User: The target is diphthamide biosynthesis protein 4 from Clavispora lusitaniae.

Target sequence: MSSHYAVLGVSPSASPEDIRAAYRSLLLTSHPDKTGGAVARISVSRLKEAYEALSDPQCRAQYDKKLGSHSRPFLGSGLDSYTLETFVETDGIWARDCPRCSAQAAIALTEADLEAGTPDGAGGLQLAAPCSSCSLWITVQYEEVEESE

Starting minibinder: QPPRSAYAQVKEIMEEYIEEGGSPEEFLRELERRFSPHDMLRGIVQIAMRYEGYSQILKDLLSKKNKEEQVRYLRQNPEFLERLFEAVREYLRQ

Advisor: All structures and binding outcomes here are computed predictions, not measurements.

User: Binder Leu41 rests on target Trp137, while Arg42 meets target Pro130 and forms a salt bridge with Asp113. Is Leu41 to Ile with Arg42 to Lys a neutral change for binding?

Advisor: Yes, it is predicted to be about neutral, so the starting sequence remains the working design. Lys42 keeps both contacts, probably because it is also long and positive. Ile41 only grazes Trp137, the binder shifts, and its Lys67 loses its hydrogen bonds to the target.

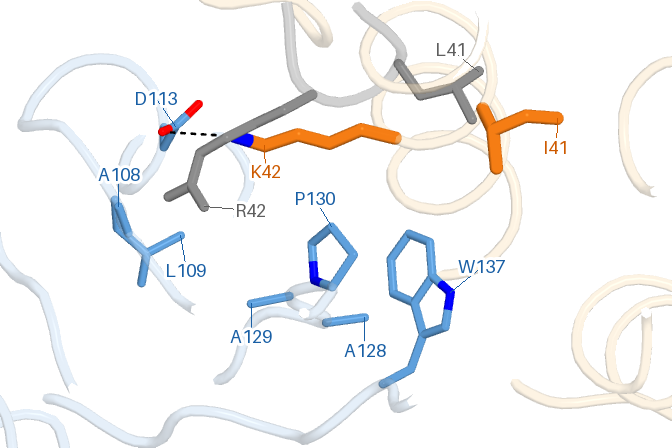
Arg42 to Lys and Leu41 to Ile, old side chains gray and new ones orange, with target residues including Asp113, Pro130 and Trp137 in blue. Dashes in these pictures mark polar contacts in a single prediction; the text goes by what most predictions agree on, which may be fewer bonds.

User: Binder Lys67 hydrogen-bonds to the backbone of target Cys131 and Cys134; binder Leu92 has no steady contact. Is binding impaired by Lys67 to Met with Leu92 to Met?

Advisor: Not at all; predicted binding is enhanced, and this becomes the working design. Met67 lies against target Pro130 and Ser135, its backbone hydrogen-bonding to the serine, though binder His38 loses its packing. Met92 still lacks a steady contact, so Met67 is the likelier cause.

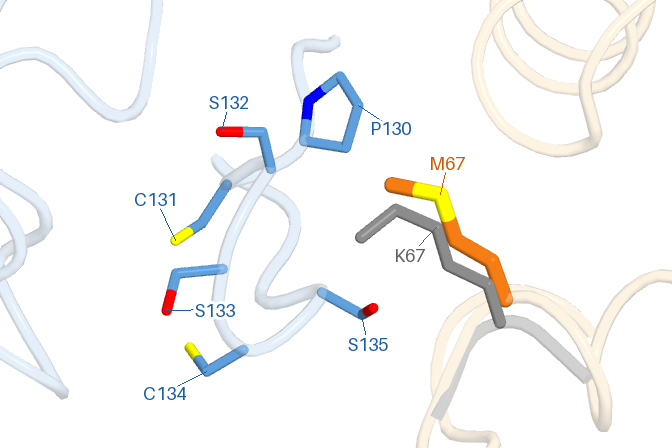
Lys67 to Met beside target Pro130, Cys131, Cys134 and Ser135.

User: Binder Arg42 and Val45, in helix 3, both touch target Trp137, and the arginine still engages Asp113 and Pro130. Does Arg42 to Asn with Val45 to Ala do anything to binding?

Advisor: Yes, it greatly weakens predicted binding. The binder cannot be placed reliably, so new contacts are unknown. Shortening both side chains may leave Trp137 poorly covered.

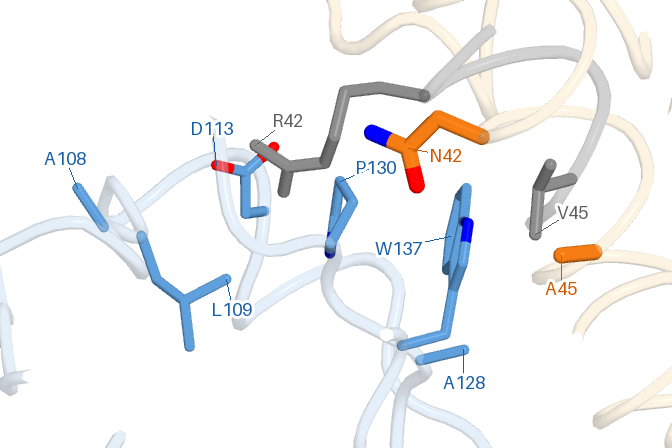
Arg42 to Asn and Val45 to Ala near target Asp113, Pro130 and Trp137.

User: Binder Ser5, in a loop, touches target Ala112; Leu62, in helix 4, contacts target Leu79 and Trp137. Does the mutant with Ser5 to Ile and Leu62 to Trp enhance binding?

Advisor: No, it reduces predicted binding. Both positions keep their partners, so the contacts offer no clear explanation, though tryptophan may be too bulky here.

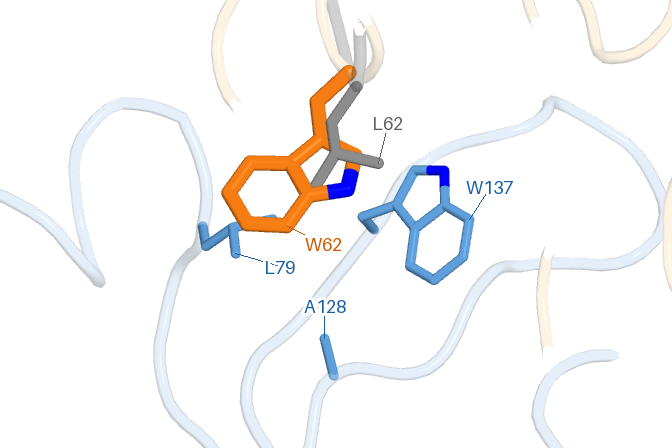
Leu62 to Trp beside target Leu79 and Trp137.

User: Binder Met49, in helix 3, lies along target strand residues Gln126, Leu127 and Ala128, and Leu41 against target Trp137. Is Leu41 to Ile with Met49 to Tyr neutral?

Advisor: No, it is predicted to be highly detrimental, with no dependable bound arrangement. Ile41 is tolerated in the first mutant, so suspicion falls on tyrosine's rigid ring crowding the strand.

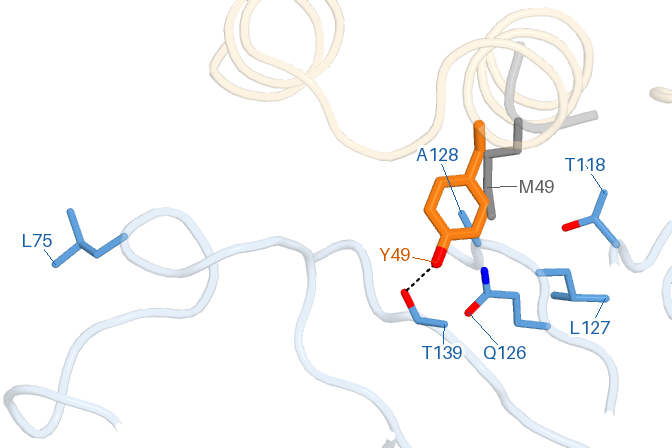
Met49 to Tyr near target Gln126, Leu127 and Ala128.

User: Binder His38, in helix 3, grazes target Pro130, and loop residue Lys65 brushes target Cys134 and Ser135. Is binding impaired by His38 to Glu with Lys65 to Pro?

Advisor: No, modelled binding is enhanced, and both replacements join the working design. Glu38 settles against Pro130 and hydrogen-bonds to target Ser132, while Pro65 stays peripheral. Binder Arg42 and Gln46 gain hydrogen bonds to the target backbone. The new bonds, a stiffer loop, or both could be responsible.

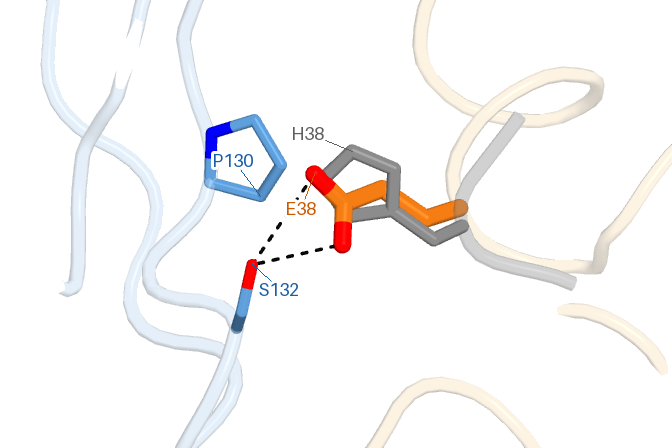
His38 to Glu beside target Pro130 and Ser132.

User: Binder loop residue Asn66 skims target Ser135, and Gln70, in helix 5, hydrogen-bonds to target Trp137. Does Asn66 to Tyr with Gln70 to Tyr affect binding at all?

Advisor: Yes, it weakens computed binding. Tyr66 still skims Ser135, while Tyr70 keeps the Trp137 bond, packs against that residue and bonds to Ser135's backbone. These added contacts leave the decline unexplained.

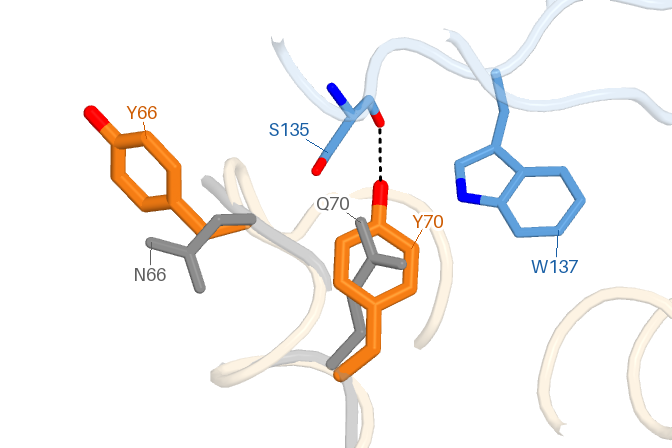
Gln70 to Tyr and Asn66 to Tyr beside target Ser135 and Trp137.

User: Binder Arg42 engages target Asp113, Pro130 and the Ala108 backbone; Gln46 touches target Leu127 and hydrogen-bonds to the Ala128 backbone. Does Arg42 to Ile with Gln46 to Phe enhance binding?

Advisor: No, it sharply reduces predicted binding. Ile42 retains only Pro130, and Phe46 lies against target Asp113, Ala116 and Leu127. Neither side chain can hydrogen-bond, which probably leaves the target's polar groups here unsatisfied.

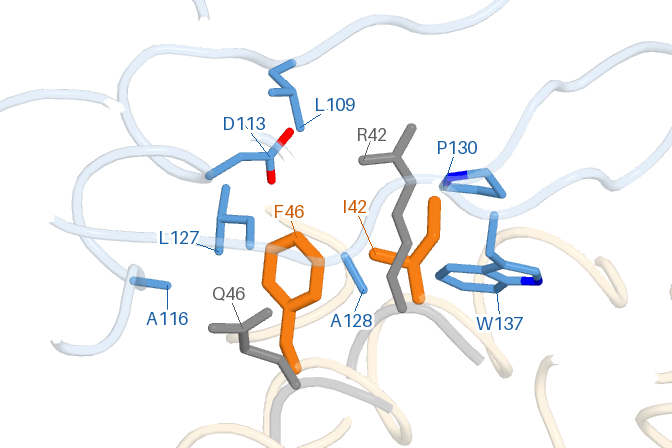
Gln46 to Phe and Arg42 to Ile near target Asp113, Leu127 and Pro130.

User: Binder Arg50 leans on target Thr118, and Leu62 on target Leu79 and Trp137. Is Arg50 to Gln with Leu62 to Ala neutral for binding?

Advisor: No, it is expected to be very detrimental. Gln50 still reaches Thr118, but Ala62 makes only glancing contacts and the binder shifts. Alanine is probably too small for this hydrophobic patch.

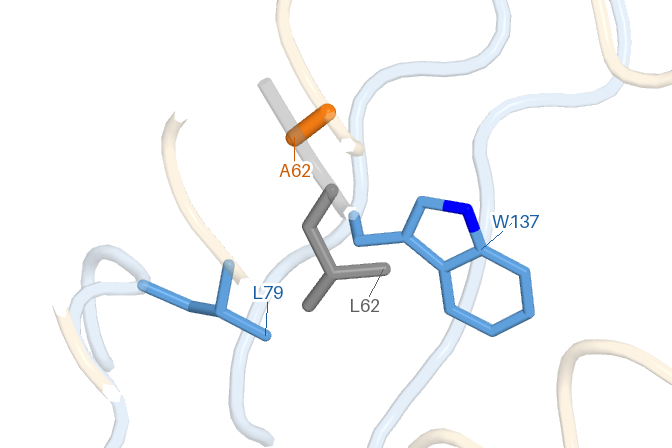
Leu62 to Ala beside target Leu79 and Trp137.

User: Binder Arg42 still holds target Ala108, Asp113 and Pro130, while Met49 rests on target Gln126 and Ala128. Is binding impaired by Arg42 to Lys with Met49 to Leu?

Advisor: Not at all; predicted binding is greatly enhanced, making this the working design. Lys42 keeps only Pro130, and Leu49 touches the target lightly, but binder Tyr7 gains packing against target Asp113 and Leu127. The more compact pair may let Tyr7 settle in, though neither replacement can be credited alone.

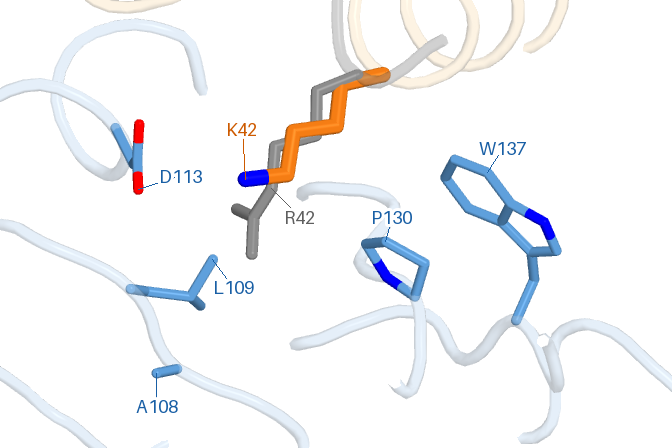
Arg42 to Lys near target Ala108, Asp113 and Pro130.

User: Binder Ala6, in helix 1, has no steady contact, and Asn66 brushes target Ser135. Does Ala6 to Pro with Asn66 to Ser do anything to binding?

Advisor: Not really; the prediction is about neutral, and the working design stays. Binder Ser5 gains a hydrogen bond to target Asp113, but Pro6 only grazes Asp113, and Ser66 only Ser135, suggesting both positions are peripheral.

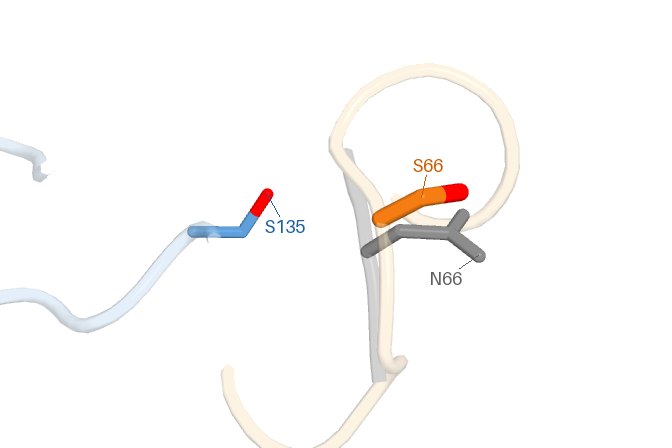
Asn66 to Ser beside target Ser135.

User: Binder Ala6 lacks a steady partner, and Arg50 touches target Thr118. Does the mutant with Ala6 to Pro and Arg50 to His enhance binding?

Advisor: No, predicted binding is essentially unaltered, and neither is kept. Pro6 again grazes target Asp113, and His50 maintains the Thr118 contact, which apparently does not require arginine.

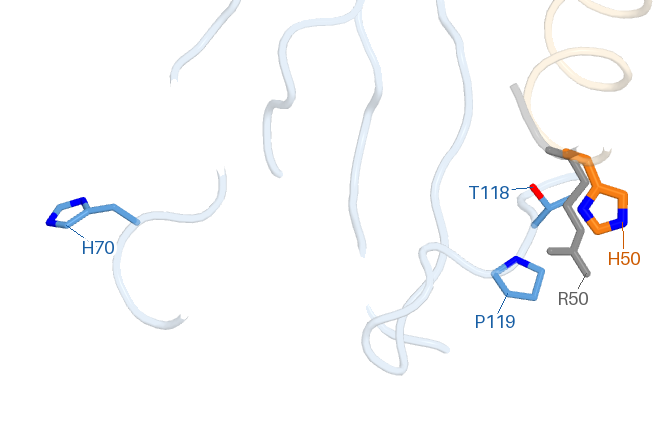
Arg50 to His near target Thr118 and Pro119.

User: Binder Glu38 touches target Pro130 and hydrogen-bonds to Ser132; Leu41 covers target Trp137. Is Glu38 to Arg with Leu41 to Gln a neutral change?

Advisor: No, it is modelled as strongly detrimental. Arg38 touches Ser132 without the hydrogen bond, Gln41 still meets Trp137, and binder Tyr7 loses packing. The charge reversal or a polar amide against the aromatic ring could be responsible.

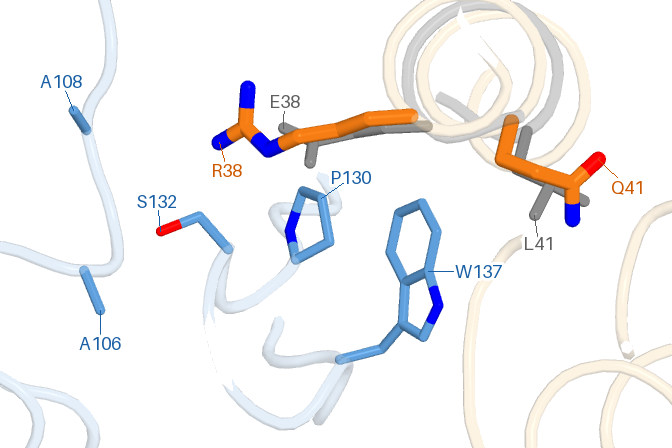
Glu38 to Arg and Leu41 to Gln near target Pro130, Ser132 and Trp137.

User: Binder Ser5 contacts target Ala112 and Asp113; Leu49 brushes target Leu79, Gln126, Ala128 and Thr139. Is binding impaired by Ser5 to Phe with Leu49 to Asn?

Advisor: Yes, predicted binding is severely impaired. Phe5 keeps only Ala112, while Asn49 touches target Phe74 and hydrogen-bonds to Thr118. The binder shifts, and its Tyr7 loses target Asp113, Leu127 and a bond to the Ala128 backbone, plausibly the main cost.

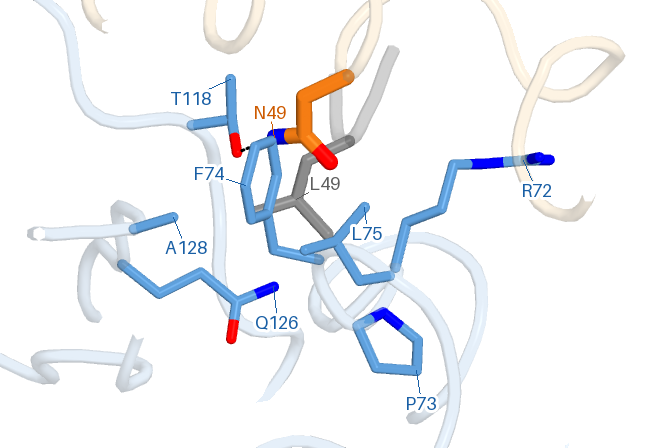
Leu49 to Asn near target Phe74, Thr118 and Gln126.

User: Binder Arg50 rests on target Thr118, and Asn66 skims target Ser135. Does Arg50 to His with Asn66 to Ser change binding at all?

Advisor: Not really; computed binding is about the same, so the working design stands. Both replacements preserve those contacts, which probably explains the tolerance.

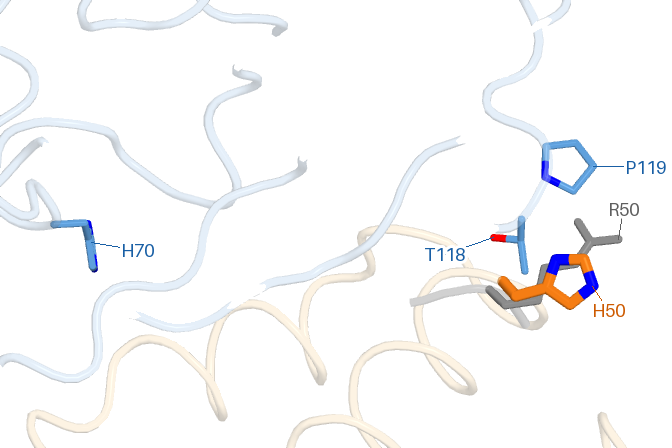
Arg50 to His near target His70, Thr118 and Pro119.

User: Which design comes out best, and what does this target want?

Advisor: The best carries His38 to Glu, Arg42 to Lys, Met49 to Leu, Lys65 to Pro, Lys67 to Met and Leu92 to Met. Its interface is confidently modelled, and its predicted binding is far better than the start's.

Final sequence: QPPRSAYAQVKEIMEEYIEEGGSPEEFLRELERRFSPEDMLKGIVQIALRYEGYSQILKDLLSKPNMEEQVRYLRQNPEFLERLFEAVREYMRQ

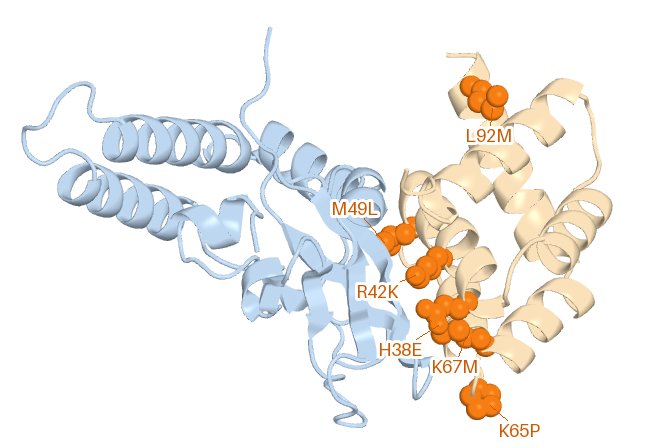
The final complex, target pale blue and binder pale orange, with side chains that differ from the start as orange spheres.

The predictions favor aliphatic side chains around target Trp137, supplied by binder Leu41, Val45 and Leu62. Against the target stretch from Pro130 to Ser135, they favor binder Glu38 for hydrogen bonding, Met67 for packing, and a long, positive residue at 42, whose salt bridge is dispensable. Binder Tyr7 and Gln46 pack against target Leu127 and hydrogen-bond to the neighboring backbone, while binder position 50 tolerates histidine and 66 serine.

Because the replacements come in pairs, individual preferences are inferences. The predictions argue against shrinking or enlarging binder Leu62, putting tyrosine or asparagine at 49, shortening 42 and 45 together, combining Arg38 with Gln41, or making both 42 and 46 hydrophobic.